The target was a DUF943 family protein from Erwinia tracheiphila.

Target sequence: MRDQQVCVTTDILVNNFPYTDKGKIDWWLKNKDMFKEKYGIPKPDSDGSFTVNFWDFGDGYVETDGYDRLCFSDMKPPLNCINKNSLMFVKNGKNTGMSFWVDGGIYRVKENGKTVKSNYE

Starting nanobody, numbered sequentially along the chain: QVQLVETGGGLVQPGGSLRLSCAASGFNFKTYNMGWARQVPGKGLEWVSYIFSGGNTNYQDSVKGRFTISRDNAKSTVYLQMNSLKPEDTAVYYCATHPPIYILGSDQMSWGQGTQVTVSS

Modelled complex:
Amino acid sequence: MRDQQVCVTTDILVNNFPYTDKGKIDWWLKNKDMFKEKYGIPKPDSDGSFTVNFWDFGDGYVETDGYDRLCFSDMKPPLNCINKNSLMFVKNGKNTGMSFWVDGGIYRVKENGKTVKSNYE
Amino acid sequence: QVQLVETGGGLVQPGGSLRLSCAASGFNFKTYNMGWARQVPGKGLEWVSYIFSGGNTNYQDSVKGRFTISRDNAKSTVYLQMNSLKPEDTAVYYCATHPPIYILGSDQMSWGQGTQVTVSS
């Protein structure tokens, strides 16, 4: 049996997303229960880790380049992809806990529940 | 159930015009993004135009200035006005939609049955 670390990653495309780092984080916090109930997201790995990526839908559809584009499995190729334009990553790590990766840097959730900006990745 | 029905295709001479319509039902039309794609004979599927729920539009370069996408939220209908048609515009045109929050891999893209546009002298 081949053992590989599998990181559960969900990619979500949005438009009209909040512009500010705090707005993005607050948006997730307001909507996270809806994502869990309606879509079962996040889908944690066996150690509780996950990543939820928010991408800007952008200016339209392009062909896959095989490397750095997000492609819709339920669209007909070849124009079934978008360019990656990240808005926020919501991450939970086994040893690092919950964090938000946004334009201004990384915000981490402390033990008191407060979200503070980190000087480290 | 999301349903999309395209009409307005047909045979037209080069330089002519057609107006495609896509009647939509089964979802909150005003909150969804709408688009047109085309399957060109002997080639792949390509996006033509897209209109966001907020009204912003996108066009592939080859149709800019000739095609206009619009939506009527009261009639739950999206249109594609195609002017100055060229033989290379010959294709099956498909209406498509997805929610403003699109989760990759969740099969949220919906497609119509298509309407044939043929530009020939």
């Amino acid at each position: 049996m081949r053992d590989q670390q599998v990181c559960v990653t969900t990619d979500i495309l949005v438009n009209n997303f909040p512009y500010t780092d705090k707005g993005k984080i607050d948006w997730w916090l307001k909507n996270k229960d809806m994502f869990k109930e309606k879509y079962g997201i996040p889908k944690p790995d066996s150690d509780g880790s996950f990543t939820v990526n928010f991408w800007d839908f952008g200016d339209g559809y392009v062909e896959t380049d095989g490397y750095d584009r997000l492609c819709f499995s339920d669209m007909k190729p070849p124009l079934n992809c978008i360019n990656k334009n990240s808005l926020m990553f919501v991450k939970n790590g086994k040893n690092t806990g919950m964090s938000f990766w946004v334009d201004g840097g990384i915000y981490r959730v402390k033990e008191n529940g407060k979200t503070v900006k980190s000087n480290y990745e | 159930q999301v349903q999309l029905v395209e009409t307005g295709g047909g045979l037209v001479q080069p330089g002519g015009s057609l107006r495609l319509s896509c009647a939509a039902s089964g979802f909150n039309f005003k909150t969804y993004n709408m688009g047109w794609a085309r399957q060109v004979p002997g080639k792949g599927l390509e996006w033509v135009s897209y209109i966001f729920s907020g009204g912003n539009t996108n066009y592939q370069d080859s149709v800019k200035g000739r095609f206009t996408i619009s939506r009527d939220n009261a009639k739950s209908t999206v249109y594609l006005q195609m002017n100055s048609l060229k033989p290379e515009d010959t294709a099956v045109y498909y209406c498509a939609t997805h929610p403003p929050i699109y989760i990759l891999g969740s099969d949220q893209m919906s497609w119509g049955q298509g309407t044939q546009v043929t530009v020939s002298s």

Every structure here, and every gain or loss in binding, was a computational estimate rather than a measurement.

The first mutant changed binder isoleucine 103 to aspartate and leucine 104 to phenylalanine, both in CDR3. Its predicted interface was far less stable, so the starting design remained the reference for comparison. Ile103 had nestled among the target's Ile12, Tyr39 and Ile41, while Leu104 had formed a backbone hydrogen bond with target Asp11 and touched Leu13 and Phe72. The mutant could not be placed reliably. Burying a charge among greasy side chains was a likely cost, though the bulkier phenylalanine may also have contributed.

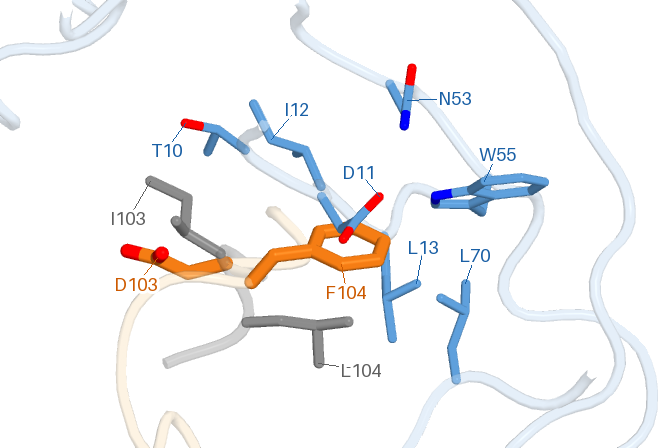
Isoleucine 103 to aspartate and leucine 104 to phenylalanine, overlaid on the earlier pose near target Asp11, Ile12 and Leu13, with old side chains gray, new ones orange and target residues blue. In every panel, a dashed line is a polar contact in that particular model; the text goes by what most predictions agree on, which may be fewer bonds.

Swapping histidine 98 to isoleucine and leucine 104 to valine, in CDR3, was expected to strengthen the complex. Ile98 gave up histidine's hydrogen bond to target Tyr61 but lay against both that ring and Phe57, a plausible home for a nonpolar side chain. Val104 kept leucine's contacts, and its branched shape suits strand-like backbone pairing. Elsewhere, binder Phe52 reached target Asp59, Pro100 formed a backbone hydrogen bond with target Asn15, and Gln108 met target Tyr39. This mutant became the reference.

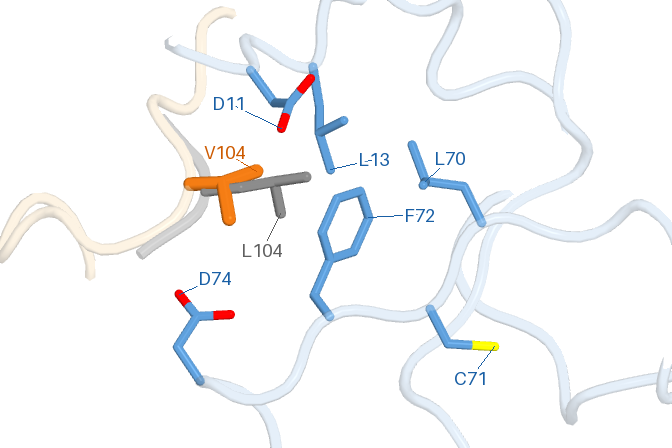
Leucine 104 to valine beside target Asp11, Leu13 and Phe72.

With isoleucine 101 changed to threonine and valine 104 to aspartate, the binder was predicted to grip much less tightly. No dependable pose emerged, and both swaps were dropped. Ile101 had occupied a hydrophobic patch formed by the target's Val14, Trp27 and Phe35. Threonine probably suited it poorly, while aspartate would have brought a negative charge close to target Asp11.

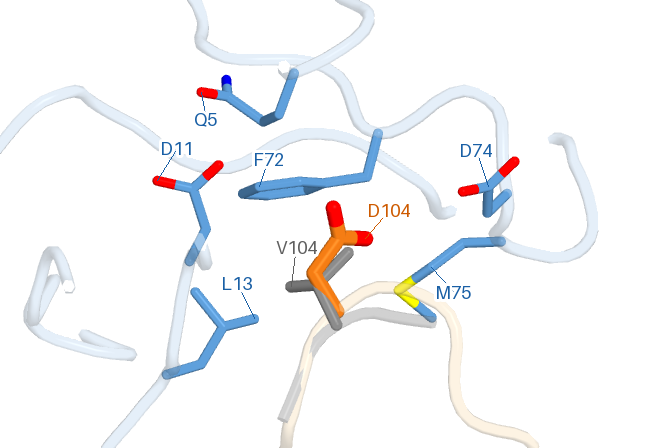
Valine 104 to aspartate near target Asp11, Leu13 and Phe72.

After proline 99 to tryptophan and proline 100 to threonine, the modelled interface was far less stable, and the reference stood. Pro99 had only grazed target Phe57, and Pro100 had bonded to target Asn15 through its backbone. The mutant's position was uncertain. Prolines restrict backbone motion, so removing both may have loosened the shape that presented CDR3 to the target.

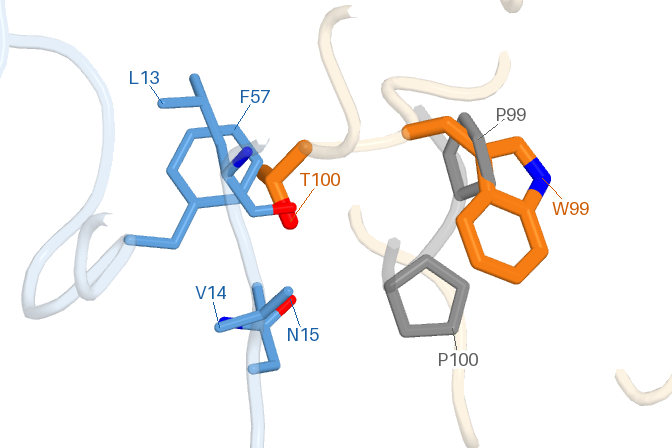
Proline 99 to tryptophan and proline 100 to threonine, overlaid on the earlier pose near target Asn15 and Phe57.

Changing asparagine 56 to tyrosine in CDR2 and methionine 109 to leucine in CDR3 was expected to strengthen binding. Asn56 had scarcely reached target Asp59, whereas the broader tyrosine rested against it. Leu109 preserved the nonpolar contact with target Met75, and binder Pro100 settled against target Asn15. Fuller coverage of these target loops could explain the gain, and both swaps entered the reference.

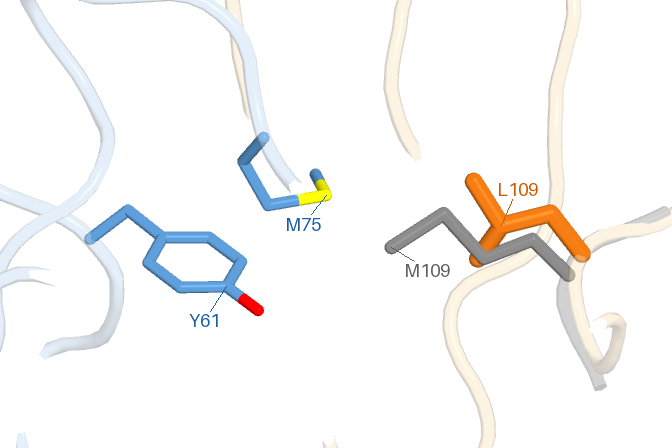
Methionine 109 to leucine near target Tyr61 and Met75.

The mutant carrying methionine 34 to asparagine in CDR1 and isoleucine 101 to valine was predicted to hold the target more tightly. Neither residue at position 34 made a lasting target contact. Val101 still reached the target's Val14, Trp27 and Phe35, suggesting that a smaller hydrophobic group sufficed. Binder Phe52 gained contact with target Tyr61, and Gln108 a hydrogen bond to target Tyr39. Which swap helped was unclear, but this became the new reference.

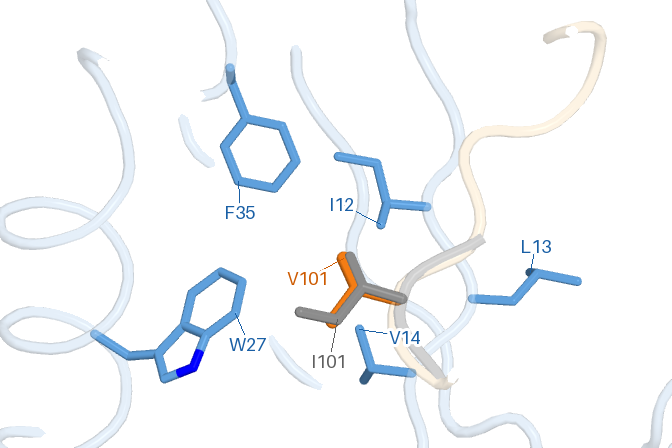
Isoleucine 101 to valine among target Val14, Trp27 and Phe35.

Threonine 31 to valine in CDR1, with leucine 109 to proline, left a much less stable predicted interface and was discarded. Position 31 only skimmed target Asn15 either way. Pro109, however, lost leucine's contact with target Met75, while neighbouring Gln108 let go of target Tyr39 and binder Tyr50 also left Met75. Proline may have distorted this end of CDR3, at a cost that new contacts with target Lys76 and Pro78 did not repay.

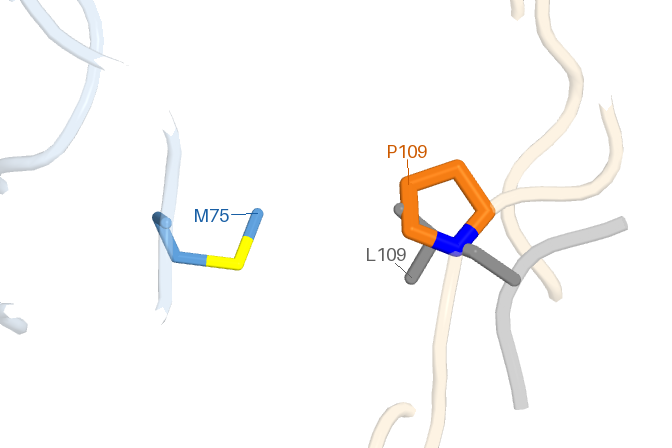
Leucine 109 to proline near target Met75.

Swapping phenylalanine 52 to leucine and tyrosine 56 to arginine, both in CDR2, was expected to weaken the complex greatly. Leu52 kept the target's Phe57, Asp59 and Gly60 within reach but lost Tyr61, and binder Tyr102 slipped off target Phe57. Arg56 formed a salt bridge with target Asp59. Such charge pairs compete with water, and this one apparently could not offset the lost aromatic contacts. The reference was retained.

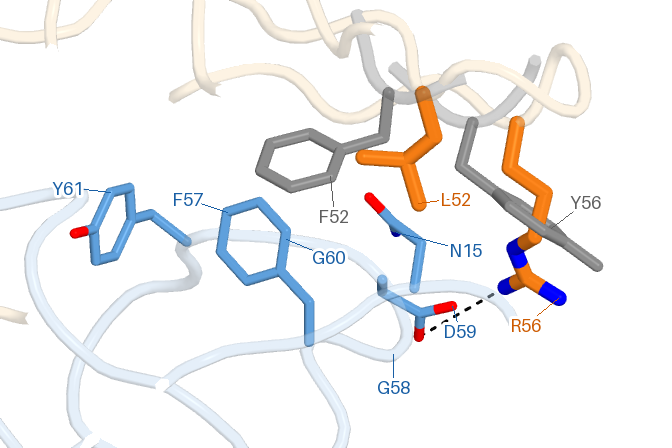
Phenylalanine 52 to leucine and tyrosine 56 to arginine beside target Phe57, Asp59, Gly60 and Tyr61.

With the CDR2 swaps tyrosine 50 to phenylalanine and serine 53 to proline, the computed grip was far looser, and neither was kept. Phe50 still touched the target's Tyr61 and Leu79, but it lost Met75 and lacked the hydroxyl to bond with the Leu79 backbone. Pro53 abandoned serine's faint contacts with target Asn15 and Asn16. The missing hydrogen bond was a plausible cause, although proline could also have bent the loop.

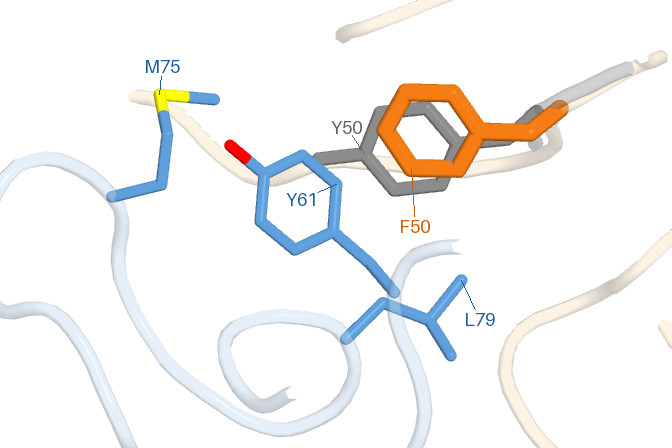
Tyrosine 50 to phenylalanine near target Tyr61, Met75 and Leu79.

The predicted interface was much less stable after tyrosine 59 to methionine in CDR2 and glutamine 108 to arginine in CDR3. Met59 lost a marginal contact with target Leu79, and Arg108 neither touched nor bonded to target Tyr39 as glutamine had. The binder shifted, with its Tyr50 trading the target's Met75 and Leu79 backbone for Gly60 and the Tyr61 backbone. Losing the hold on Tyr39 may have permitted that movement. The reference stayed.

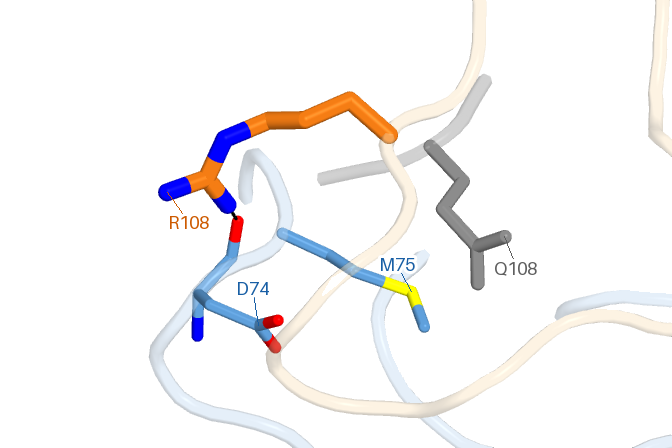
Glutamine 108 to arginine near target Asp74 and Met75, with the old binder overlaid on the new pose.

Threonine 57 to alanine in CDR2, together with glutamine 108 to tyrosine, was expected to weaken binding sharply and was set aside. Binder position 57 stayed clear of the target. Tyr108 lay against target Tyr39 but lacked glutamine's hydrogen bond, hinting that contact alone was insufficient there. Farther away, binder Trp47 lost target Lys76, and Tyr50 lost target Met75 and its bond to Leu79.

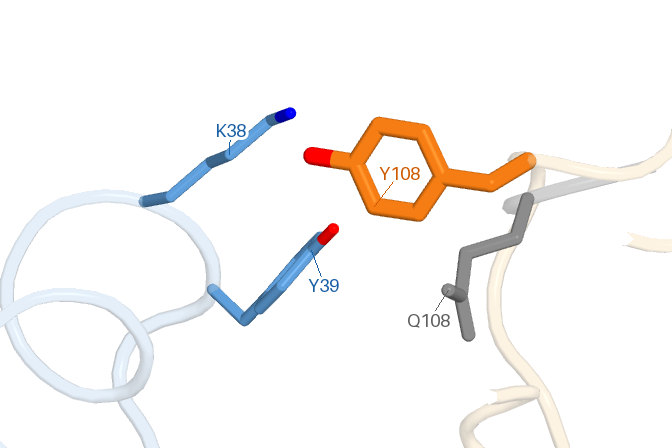
Glutamine 108 to tyrosine beside target Lys38 and Tyr39.

The form with tyrosine 56 changed to isoleucine and valine 104 to leucine was predicted to grip far less tightly, leaving the reference in place. Ile56 still met target Asp59, and Leu104 kept all of valine's partners, so local contacts did not explain the drop. The losses lay elsewhere: binder Tyr50 parted from target Met75, and both Phe52 and Ile98 from target Tyr61.

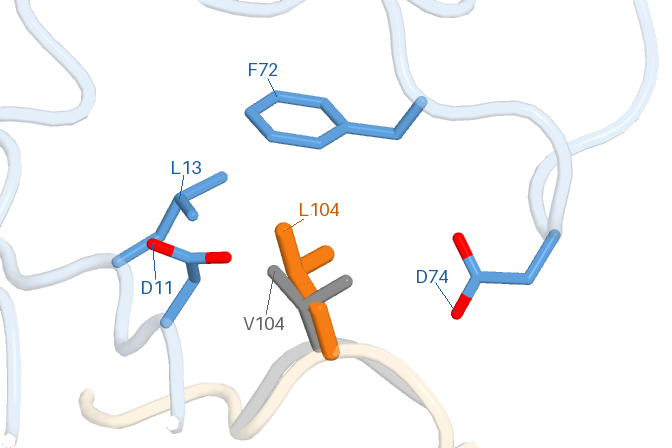
Valine 104 to leucine near target Asp11, Leu13 and Phe72.

Tyrosine 56 to asparagine and valine 104 to leucine restored two starting residues. The modelled interface was far less stable, and the mutant was dropped. Asn56 hydrogen-bonded to target Asp59 instead of resting on it, Leu104 lost target Leu13, and the same contacts with target Met75 and Tyr61 disappeared. The shared leucine might have altered how the binder sat, but both mutants also lacked Tyr56, so the cause remained unresolved.

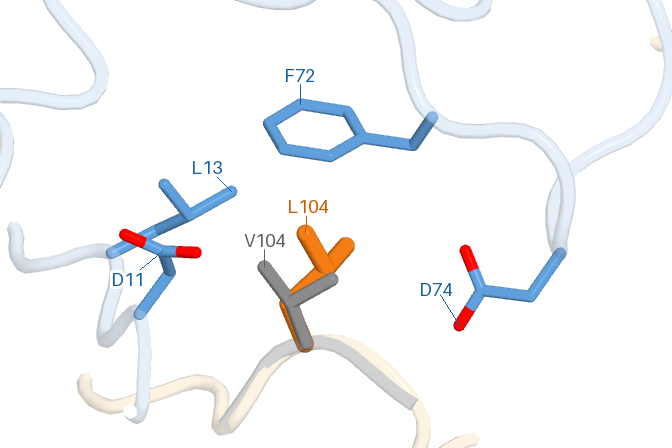
Valine 104 to leucine among target Asp11, Leu13, Phe72 and Asp74.

Proline 100 to phenylalanine, with glutamine 108 to histidine, was expected to weaken the complex severely and was not adopted. Pro100 had touched and hydrogen-bonded to target Asn15, and Gln108 had done likewise with target Tyr39. The mutant yielded no trustworthy arrangement. As with the earlier proline swaps, lost loop rigidity was a possible reason, though histidine may also have been a poor substitute for glutamine.

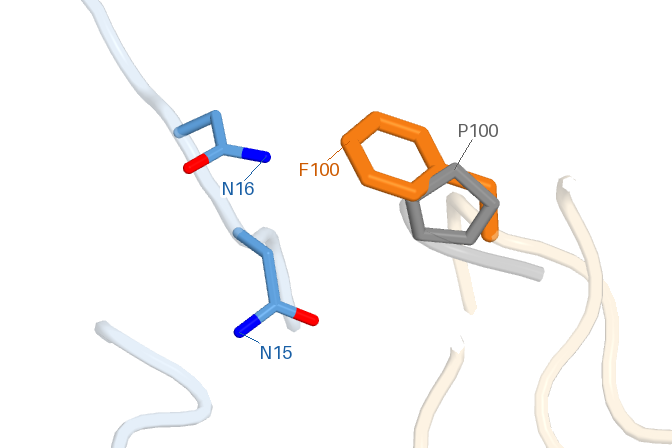
Proline 100 to phenylalanine beside target Asn15 and Asn16.

With isoleucine 98 changed to threonine and glycine 105 to asparagine, both in CDR3, the predicted hold was much weaker. The smaller, more polar Thr98 lost target Tyr61 and only brushed Phe57, probably leaving those rings poorly covered. Asn105 kept glycine's backbone hydrogen bond to target Asp74 and added contact with it, but binder Trp47 and Tyr50 lost contacts along the target loop from Met75 to Leu79. The reference was unchanged.

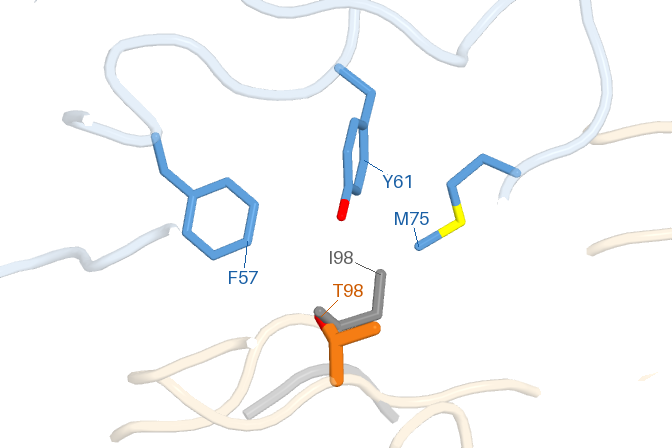
Isoleucine 98 to threonine near target Phe57, Tyr61 and Met75.

After phenylalanine 52 to tyrosine and valine 101 to leucine, the computed interface was far less stable, and neither swap was carried forward. Tyr52 left the target's Phe57, Asp59, Gly60 and Tyr61 for Asn15, perhaps because its hydroxyl did not fit the old site. Leu101 kept valine's partners and added target Ile12. That extra reach came with no overall benefit, and binder Trp47 and Tyr50 again lost contacts.

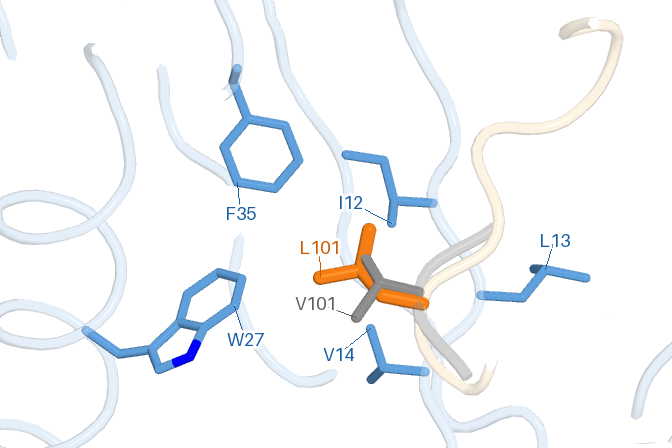
Valine 101 to leucine among target Ile12, Val14, Trp27 and Phe35.

Swapping tyrosine 50 to isoleucine and tyrosine 56 to histidine was expected to weaken binding greatly, so the reference stood. Ile50 retained only target Tyr61, losing Met75 and Leu79 along with the hydrogen bond. His56 merely grazed target Gly58 and Asp59, and binder Phe52 and Ile98 lost target Tyr61. The shorter side chains seemed unable to span these target loops as the tyrosines had.

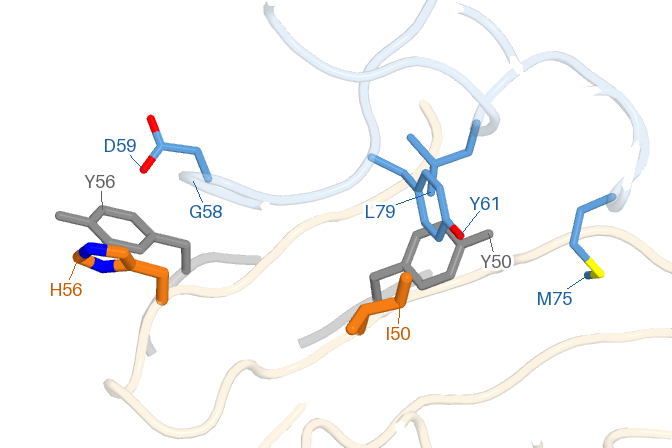
Tyrosine 50 to isoleucine and tyrosine 56 to histidine near target Asp59, Tyr61, Met75 and Leu79.

The best design was therefore the reference carrying Asn34, Tyr56, Ile98, Val101, Val104 and Leu109. It was predicted to bind far better than the starting nanobody, with a confidently modelled interface.

Final sequence: QVQLVETGGGLVQPGGSLRLSCAASGFNFKTYNNGWARQVPGKGLEWVSYIFSGGYTNYQDSVKGRFTISRDNAKSTVYLQMNSLKPEDTAVYYCATIPPVYIVGSDQLSWGQGTQVTVSS

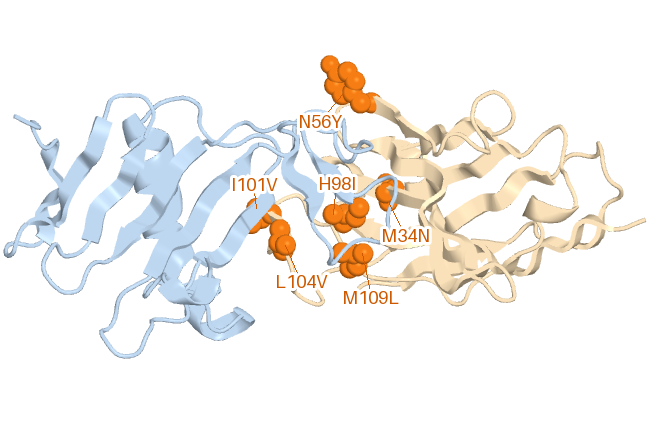
The whole final complex, with the target pale blue, the binder pale orange and side chains that differ from the start shown as orange spheres.

Because swaps always came in pairs, preferences at single positions remained inferences. The predictions favored a CDR3 that paired its backbone with the target's Asp11, Leu13 and Asn15 through binder Val104, Tyr102 and Pro100. Along that stretch they favored compact hydrophobic side chains: Val101 against target Val14, Trp27 and Phe35, Ile103 against target Ile12, Phe35, Tyr39 and Ile41, and Val104 against target Leu13 and Phe72. Binder Gln108 supplied a neutral hydrogen-bonding partner for target Tyr39, and Leu109 a nonpolar one for target Met75.

Around the target's Phe57 and Tyr61, the predictions favored nonpolar Ile98 and Phe52 on the binder. They also favored tyrosine at 56 against target Asp59, and tyrosine at 50 to cover target Tyr61 and Met75 while bonding to the Leu79 backbone. They disfavored mutants that put charged or polar groups at binder positions 101, 103 or 104, removed Pro100, introduced proline at 53 or 109, or replaced Tyr50, Phe52, Tyr56 or Gln108, even when a new salt bridge or extra contact appeared in exchange.